# Designing a minibinder for a PadR family regulator

The target is a PadR family transcriptional regulator from Chloroflexota.

Target sequence: MQNDTRAEFGWSDVWLILAIAMSDNGHGTTLKSIIAAGDFINHAIFTGPELRRGLAMLTRAGYVSEIEGQYFLAGKAKAYWAARRETGRSINALLKDFEKFLNAVPHSPQGLAADDDEWQYPGLTDEMVHQAYREYMEKSQTRKERKPNE

Starting binder: SLREFYEDFLRRQAEAVADLLEENDAEVDREEFEEIAARVDDADEDDLEDTAERAGQRLGEILIFKAPGYGPEEYNDIYDETYDEVEREAEEQ

Computed backbone of the complex, before any changes:
Amino acid sequence: MQNDTRAEFGWSDVWLILAIAMSDNGHGTTLKSIIAAGDFINHAIFTGPELRRGLAMLTRAGYVSEIEGQYFLAGKAKAYWAARRETGRSINALLKDFEKFLNAVPHSPQGLAADDDEWQYPGLTDEMVHQAYREYMEKSQTRKERKPNE
Amino acid sequence: SLREFYEDFLRRQAEAVADLLEENDAEVDREEFEEIAARVDDADEDDLEDTAERAGQRLGEILIFKAPGYGPEEYNDIYDETYDEVEREAEEQ
Repeated sequence: MQNDTRAEFGWSDVWLILAIAMSDNGHGTTLKSIIAAGDFINHAIFTGPELRRGLAMLTRAGYVSEIEGQYFLAGKAKAYWAARRETGRSINALLKDFEKFLNAVPHSPQGLAADDDEWQYPGLTDEMVHQAYREYMEKSQTRKERKPNE
Repeated sequence: SLREFYEDFLRRQAEAVADLLEENDAEVDREEFEEIAARVDDADEDDLEDTAERAGQRLGEILIFKAPGYGPEEYNDIYDETYDEVEREAEEQ
């Protein structure tokens, strides 16, 4: 019938899929670990909207799956990461690789408003995001506020 | 000094990463890690912190890519442990 919602992947989705890939480790990953990986990759903290939109889009594409708060690379993205991981490429190269990977998949324009429930990730509440953020930021701020003693 | 701190800090990170890779039977080129850690030796004072950050990121990349059970949080643990070691030793002096 009509296209439901096929929005183009943006930079934050590239950043997010690499963060999931680097933190999955074959066991799945958590929101806290995804945030930590994102900070490692890009020296920045995913926002709630970036997480919700990115997880919704990546899950709908079949590149991420979720079981009880654990997130896994899935589908073609899992195989793609496994091959790239073994080549020792830099993070910047991997970001470009995943940008090409995500852009190679046919997309249709987004057909729904940004606030529509379809692009939100139904299993990810604001409280879950705030909790993961607090857990990471508390540990991360302690690390970043440390100064060399002289 | 701040430079001496970062030189020691990165050297210890490089050694820790190399040790973990060996424990996981990964191929290790310790001269590569020594070169990464040494990037701060030549950095201008204005660039010292940024250079150290990029060098640490590279060590973390190698760990994460070559040791499948290790992710960014595991690298952060190495970061914290080596930071504490260097800080403690500087205080003893």

Every structure and binding effect described here is computed, and none has been measured.

1. The first round puts arginine in place of the binder's Glu61 and Glu73, lysine in place of Ala67 and glutamate in place of Asp84. Glu61 touches the target's Ser90 and Ile91, Ala67 grazes its Arg85, and Glu73 and Asp84 form salt bridges with its Lys32 and Arg146. Per the model, the combination probably impairs recognition severely, so the starting design remains the baseline. No reliable complex emerges. Adding positive charge opposite a basic surface is a plausible cause, but no single substitution can be blamed.

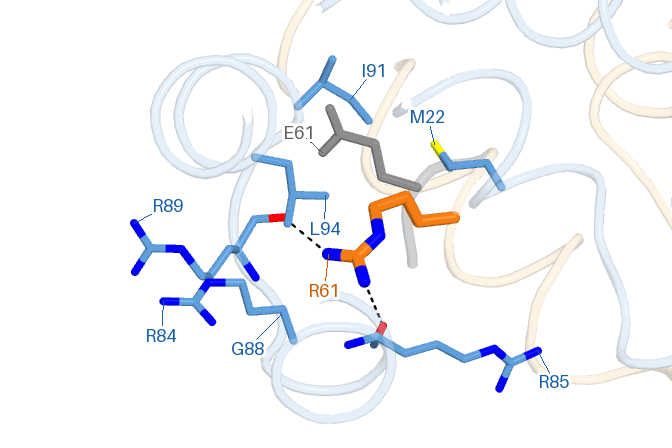
Arginine in place of Glu61 near the target's Arg85, Arg89 and Ile91, with the old side chain gray, the new one orange and target residues blue. Dashes in these pictures mark polar contacts in a single prediction; the text goes by what most predictions agree on, which may be fewer bonds.

2. Next comes threonine in place of Gly71, a binder loop residue that brushes the target's Met22 and Asn25. After this substitution, predicted affinity is higher, and the variant becomes the baseline. Threonine rests against the target's Ser23 and Asn25, though some helix 4 contacts with Arg143 and Arg146 drop away. A small side chain probably fills space that glycine leaves empty.

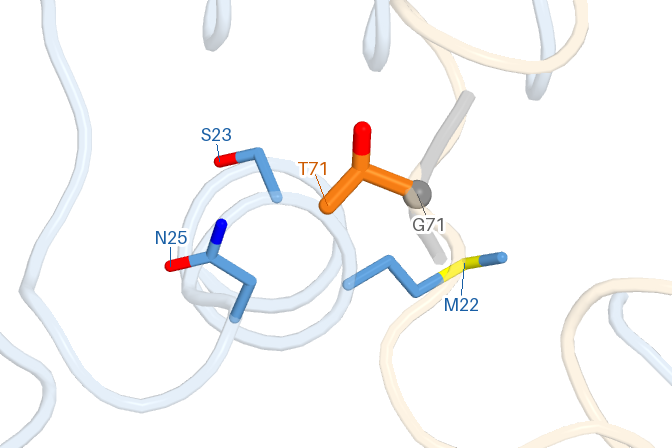
Threonine in place of Gly71, with the target's Met22, Ser23 and Asn25.

3. This round tries glutamate in place of Pro72, which nestles against the target's Met22, Ala37 and Phe40 at the start of binder helix 4. The variant is predicted to lose much of its affinity and is dropped. The model cannot place it with confidence, probably because burying a charge in this greasy patch is costly.

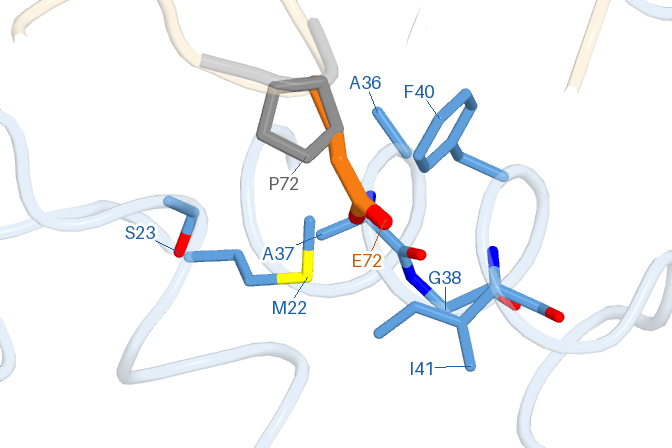
Glutamate in place of Pro72, overlaid on the earlier design's pose, with the target's Met22, Ala37 and Phe40.

4. Under evaluation is tyrosine in place of Gln57, which hydrogen bonds from binder helix 3 to the backbone of the target's Phe40 and Ile41. The result is modelled to bind about as tightly as the baseline, which stands. Tyrosine gives up those bonds and lies against the target's Phe40 and His43, so aromatic contact may roughly repay the loss.

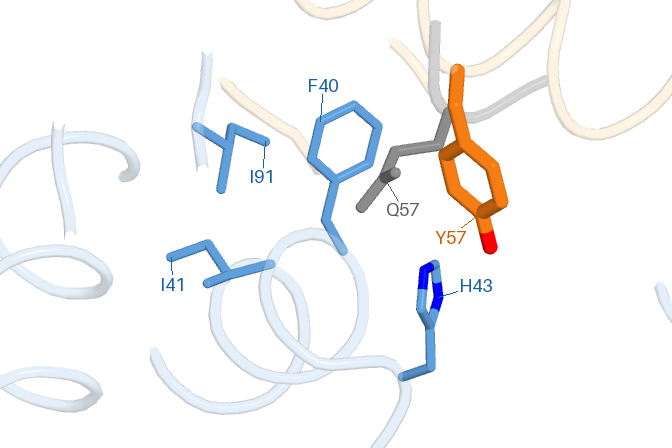
Tyrosine in place of Gln57, with the target's Phe40, Ile41 and His43.

5. Now the binder gets phenylalanine in place of Asn76, a helix 4 residue hydrogen bonded to the backbone of the target's Ala36. Per the model, this probably enhances recognition, and it joins the baseline. The ring meets the target's Phe40 and Arg143, while helix 3 loses backbone hydrogen bonds to Ile41 and Ile91 and gains one to Arg85. Covering an aromatic ring and an arginine's long side chain is likely worth more than asparagine's polar contact.

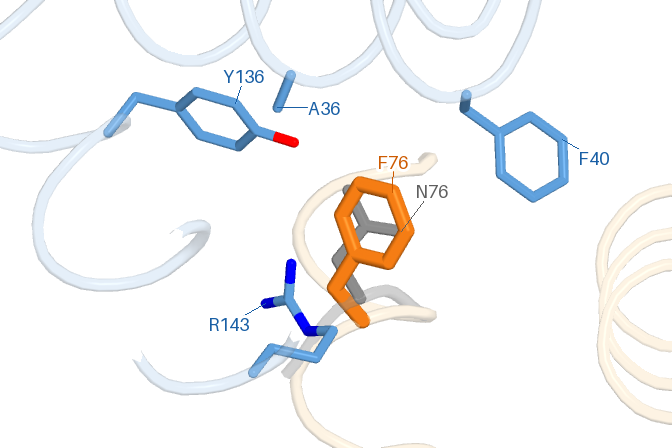
Phenylalanine in place of Asn76, with the target's Ala36, Phe40, Tyr136 and Arg143.

6. The substitution here is methionine in place of Ala90, which sits late in binder helix 4 and skims the target's Glu150. Afterward, computed affinity is about the same, and the baseline keeps alanine. Methionine finds no lasting partner, which suggests the position lies outside the working interface.

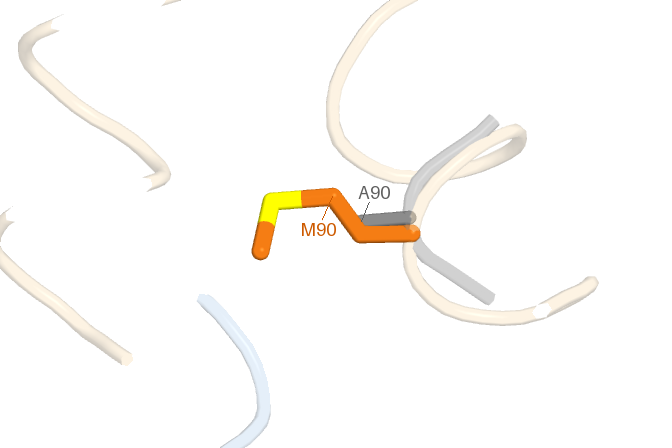
Methionine in place of Ala90, with no target residue near enough to draw.

7. This round puts threonine in place of Tyr6, a binder helix 1 residue in glancing contact with the target's Pro148. The variant is expected to lose affinity and is set aside. Threonine makes no steady target contact, the binder's Phe5 leaves Pro148, and its Phe65 loses touch with the target's Arg85 and Ile91. Tyrosine may help by supporting the binder's own fold.

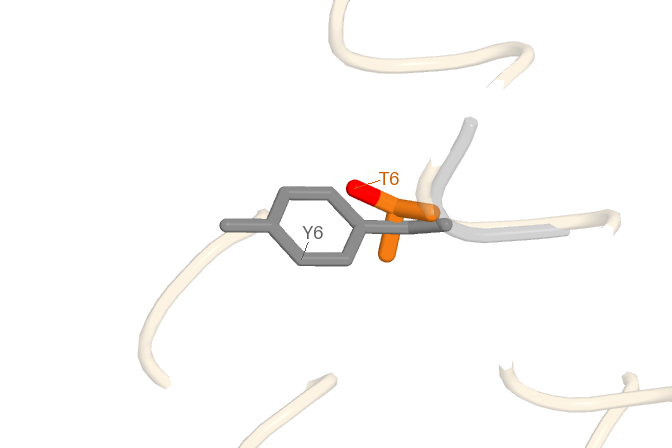
Threonine in place of Tyr6, with the old binder overlaid on the new pose and no target residue near enough to draw.

8. Up next is lysine in place of Tyr75, whose ring leans from binder helix 4 onto the target's Phe40. The resulting binder is predicted to be far looser than the baseline and is discarded. No dependable pose is found. A flexible, charged chain is probably a poor replacement for a ring beside Phe40.

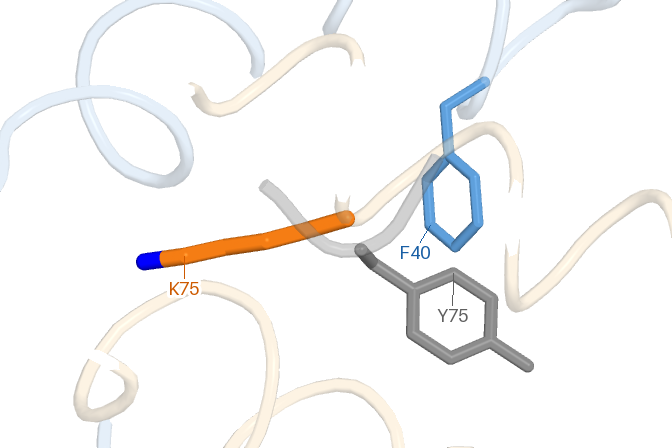
Lysine in place of Tyr75, with the target's Phe40.

9. The binder now takes serine in place of Asp80, the helix 4 salt bridge partner of the target's Arg143. Per the model, this probably leaves recognition intact, and the baseline is unchanged. Serine has no persistent target contact, while the binder's Glu73 picks up a salt bridge to the target's Lys139. The lost pairing may be worth little, or the new one may offset it.

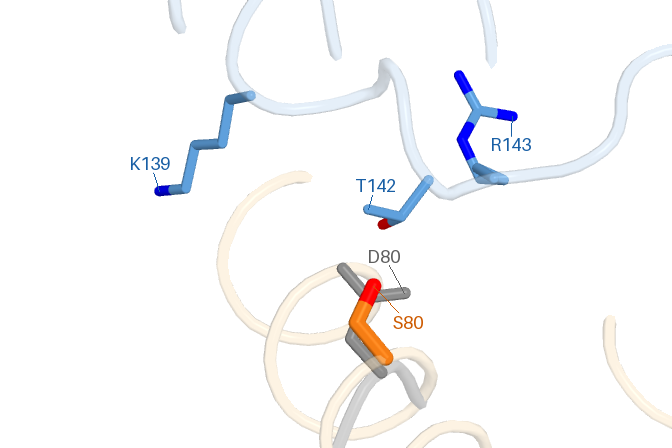
Serine in place of Asp80, with the target's Lys139, Thr142 and Arg143.

10. This round tests tyrosine in place of Phe5, which rests on the target's Pro148 from binder helix 1. With the added hydroxyl, predicted affinity is lower, so phenylalanine stays. Tyrosine still touches Pro148, and helix 3 both gains and loses contacts. These shifts do not clearly explain the decline.

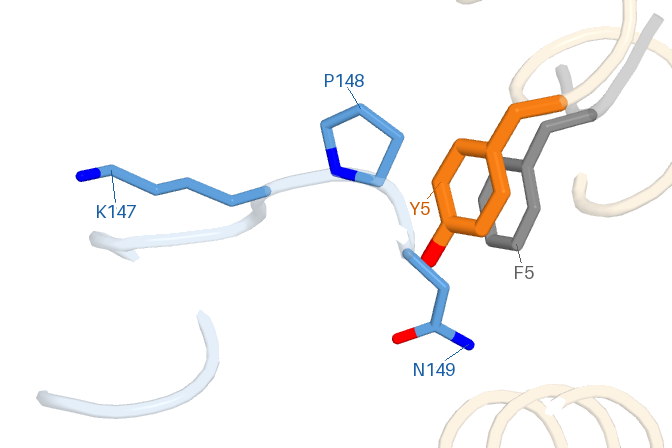
Tyrosine in place of Phe5, with the target's Lys147, Pro148 and Asn149.

11. Here the binder has tyrosine in place of Pro72, the residue tucked against the target's Met22, Ala37 and Phe40. The variant is expected to lose a great deal of affinity and goes no further. It has no trustworthy docked structure. Since glutamate also fares badly, the site may be too tight for longer side chains, or proline may be needed to shape the start of the helix.

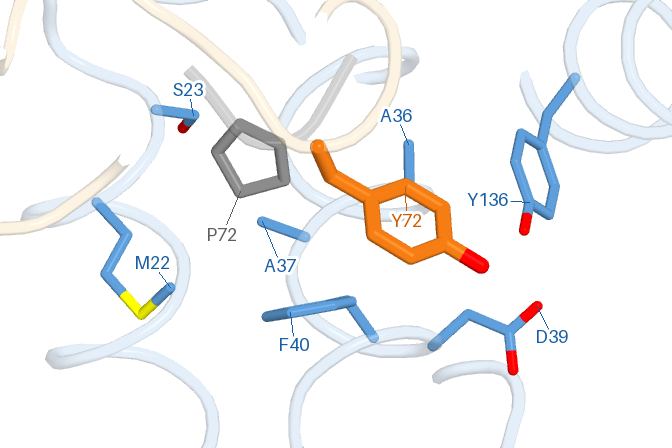
Tyrosine in place of Pro72, with the target's Met22, Ala36, Ala37 and Phe40.

12. This round combines leucine in place of both Glu61 and Phe65, phenylalanine in place of Tyr83 and methionine in place of Ala90. The binder's Glu61 touches the target's Phe40 and Ile91, and Phe65 covers a patch including Met22, Trp81 and Leu94. Tyr83 lies along the target's Arg146 and hydrogen bonds to its backbone, while Ala90 grazes Glu150. The resulting binder is modelled to be tighter, and all four substitutions enter the baseline. Leu61 meets the target's Ser90 and Ile91, Leu65 keeps contact with Trp81 and the Arg85 backbone, Phe83 stays on Arg146, and Met90 has no steady partner. Leucine plausibly suits Ile91 better than a charge does, but the credit cannot be assigned. Only Met90 has been tried alone, with no evident effect.

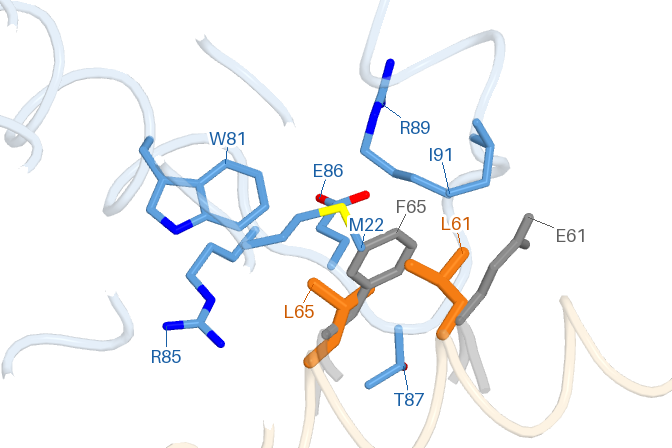
Leucine in place of Phe65 and Glu61, with the target's Met22, Trp81, Arg85 and Ile91.

13. Next is asparagine in place of the binder's Asp80, which now forms salt bridges with the target's Arg143 and Arg146. Per the model, recognition is probably unaffected, and the baseline retains aspartate. Asparagine touches Arg143 without pairing charges. Together with the serine result, this suggests the charge is dispensable, perhaps because water competes for exposed salt bridges.

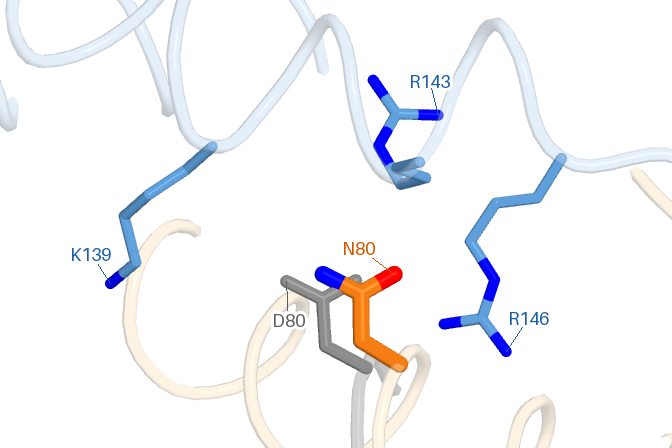
Asparagine in place of Asp80, with the target's Lys139, Arg143 and Arg146.

14. This round places threonine in place of Leu2, which touches the target's Pro148 from the start of binder helix 1. After the swap, computed affinity is essentially the same, and the baseline holds. Threonine only brushes the target's Pro148, Asn149 and Glu150, while the binder's Glu91 gains a hydrogen bond to Asn149. Leucine's contact with this tail seems to count for little.

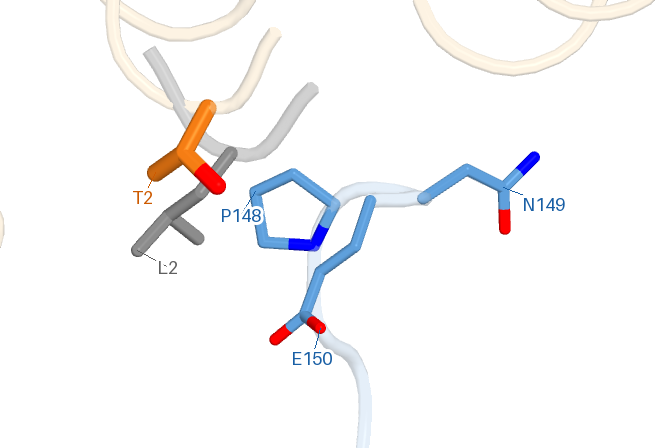
Threonine in place of Leu2, with the target's Pro148, Asn149 and Glu150.

15. The binder now carries tryptophan in place of Phe83, the helix 4 ring lying along the target's Arg146. The variant is predicted to keep the baseline's affinity and is not adopted. Tryptophan holds that contact and also reaches the target's Pro148. The site appears roomy, with little reward for extra bulk.

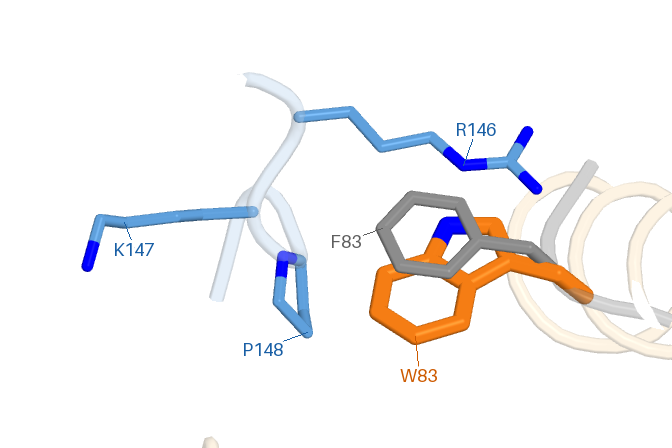
Tryptophan in place of Phe83, with the target's Arg146, Lys147 and Pro148.

16. This round brings tryptophan in place of Arg58, serine in place of Gly60, alanine in place of Leu65 and methionine in place of Phe76. On the target, Arg58 hydrogen bonds to the Arg89 backbone, Gly60 skims Phe40, Leu65 touches Trp81, and Phe76 meets Ala36, Phe40, Tyr136 and Arg143. The resulting binder is computed to be far looser, so the baseline stands. The model settles on no convincing complex. Lost hydrophobic contact or crowding near Phe40 could be responsible, but the effects cannot be separated.

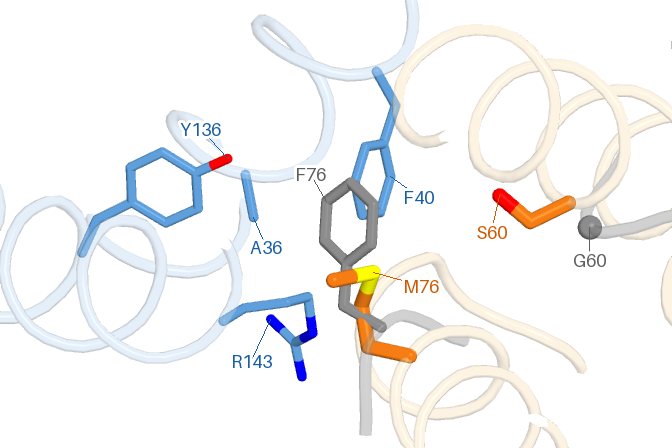
Methionine in place of Phe76 and serine in place of Gly60, with the target's Ala36, Phe40, Tyr136 and Arg143.

17. The substitution this time is glycine in place of Tyr70, a binder loop residue whose backbone hydrogen bonds to the target's Asn25. Per the model, recognition is probably preserved, and the baseline keeps tyrosine. Glycine loses that bond and only grazes the target's Met22, while the binder's Glu49 gains a salt bridge to the target's Lys147. The ring apparently contributes little.

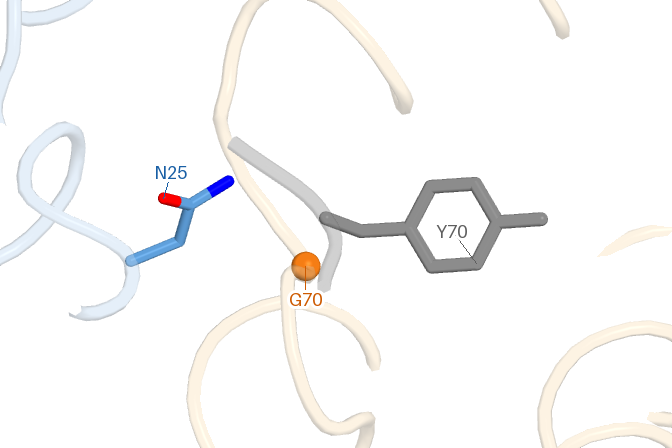
Glycine in place of Tyr70, with the target's Asn25.

18. This round puts threonine in place of Lys66, valine in place of both Pro72 and Phe76, and tryptophan in place of Asp84. Lys66 touches the target's Thr87, Pro72 and Phe76 both meet its Phe40, and Asp84 pairs with its Arg146. After these substitutions, predicted affinity is much lower, and none is kept. Val72 preserves proline's contacts, but Val76 only brushes Phe40, Thr66 has no steady partner, and Trp84 trades the salt bridge for a light touch on Arg143. The binder's Ile64 also leaves Phe40. Uncovering that ring is a likely contributor, though no substitution is isolated.

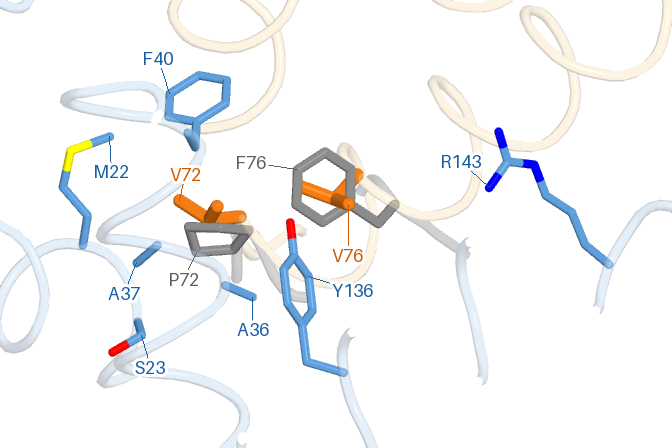
Valine in place of Pro72 and Phe76, with the target's Met22, Ala37, Phe40 and Arg143.

The best design is the baseline from round 12, predicted to bind far better than the start. It carries Leu61, Leu65, Thr71, Phe76, Phe83 and Met90, and its interface is modelled with confidence.

Final binder: SLREFYEDFLRRQAEAVADLLEENDAEVDREEFEEIAARVDDADEDDLEDTAERAGQRLGLILILKAPGYTPEEYFDIYDETFDEVEREMEEQ

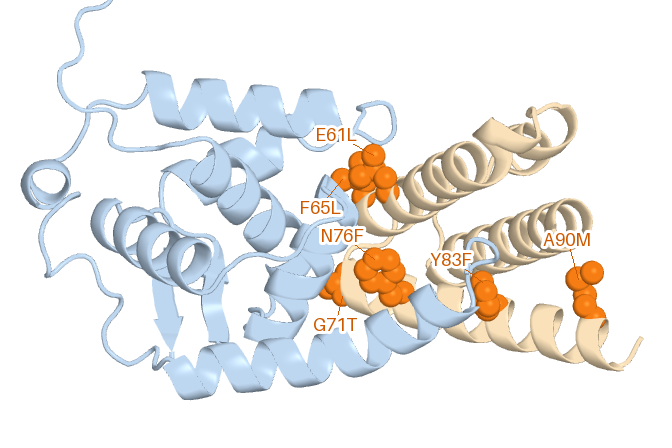
The final complex, with the target pale blue, the binder pale orange and the side chains that differ from the start as orange spheres.

The predictions favor a hydrophobic cradle around the target's Phe40, built from the binder's Ile64, Pro72, Tyr75 and Phe76. They favor proline at 72, aromatic rings at 75 and 76, and threonine over glycine at 71. Leucines at 61 and 65 fit against the target's Ile91 and Trp81, though their support comes only from a combined change. Phe5 and Tyr6 are best retained despite their peripheral location.

Acidic binder residues at 73, 77, 80 and 84 complement the target's Lys32, Lys139, Arg143 and Arg146, but the charge at 80 appears optional. Binder positions 2, 57, 70, 83 and 90 also tolerate the alternatives tried. The main things to avoid, per the predictions, are a charged or bulky side chain at 72, lysine at 75, and combinations that add positive charge or strip hydrophobic cover from the target's Phe40.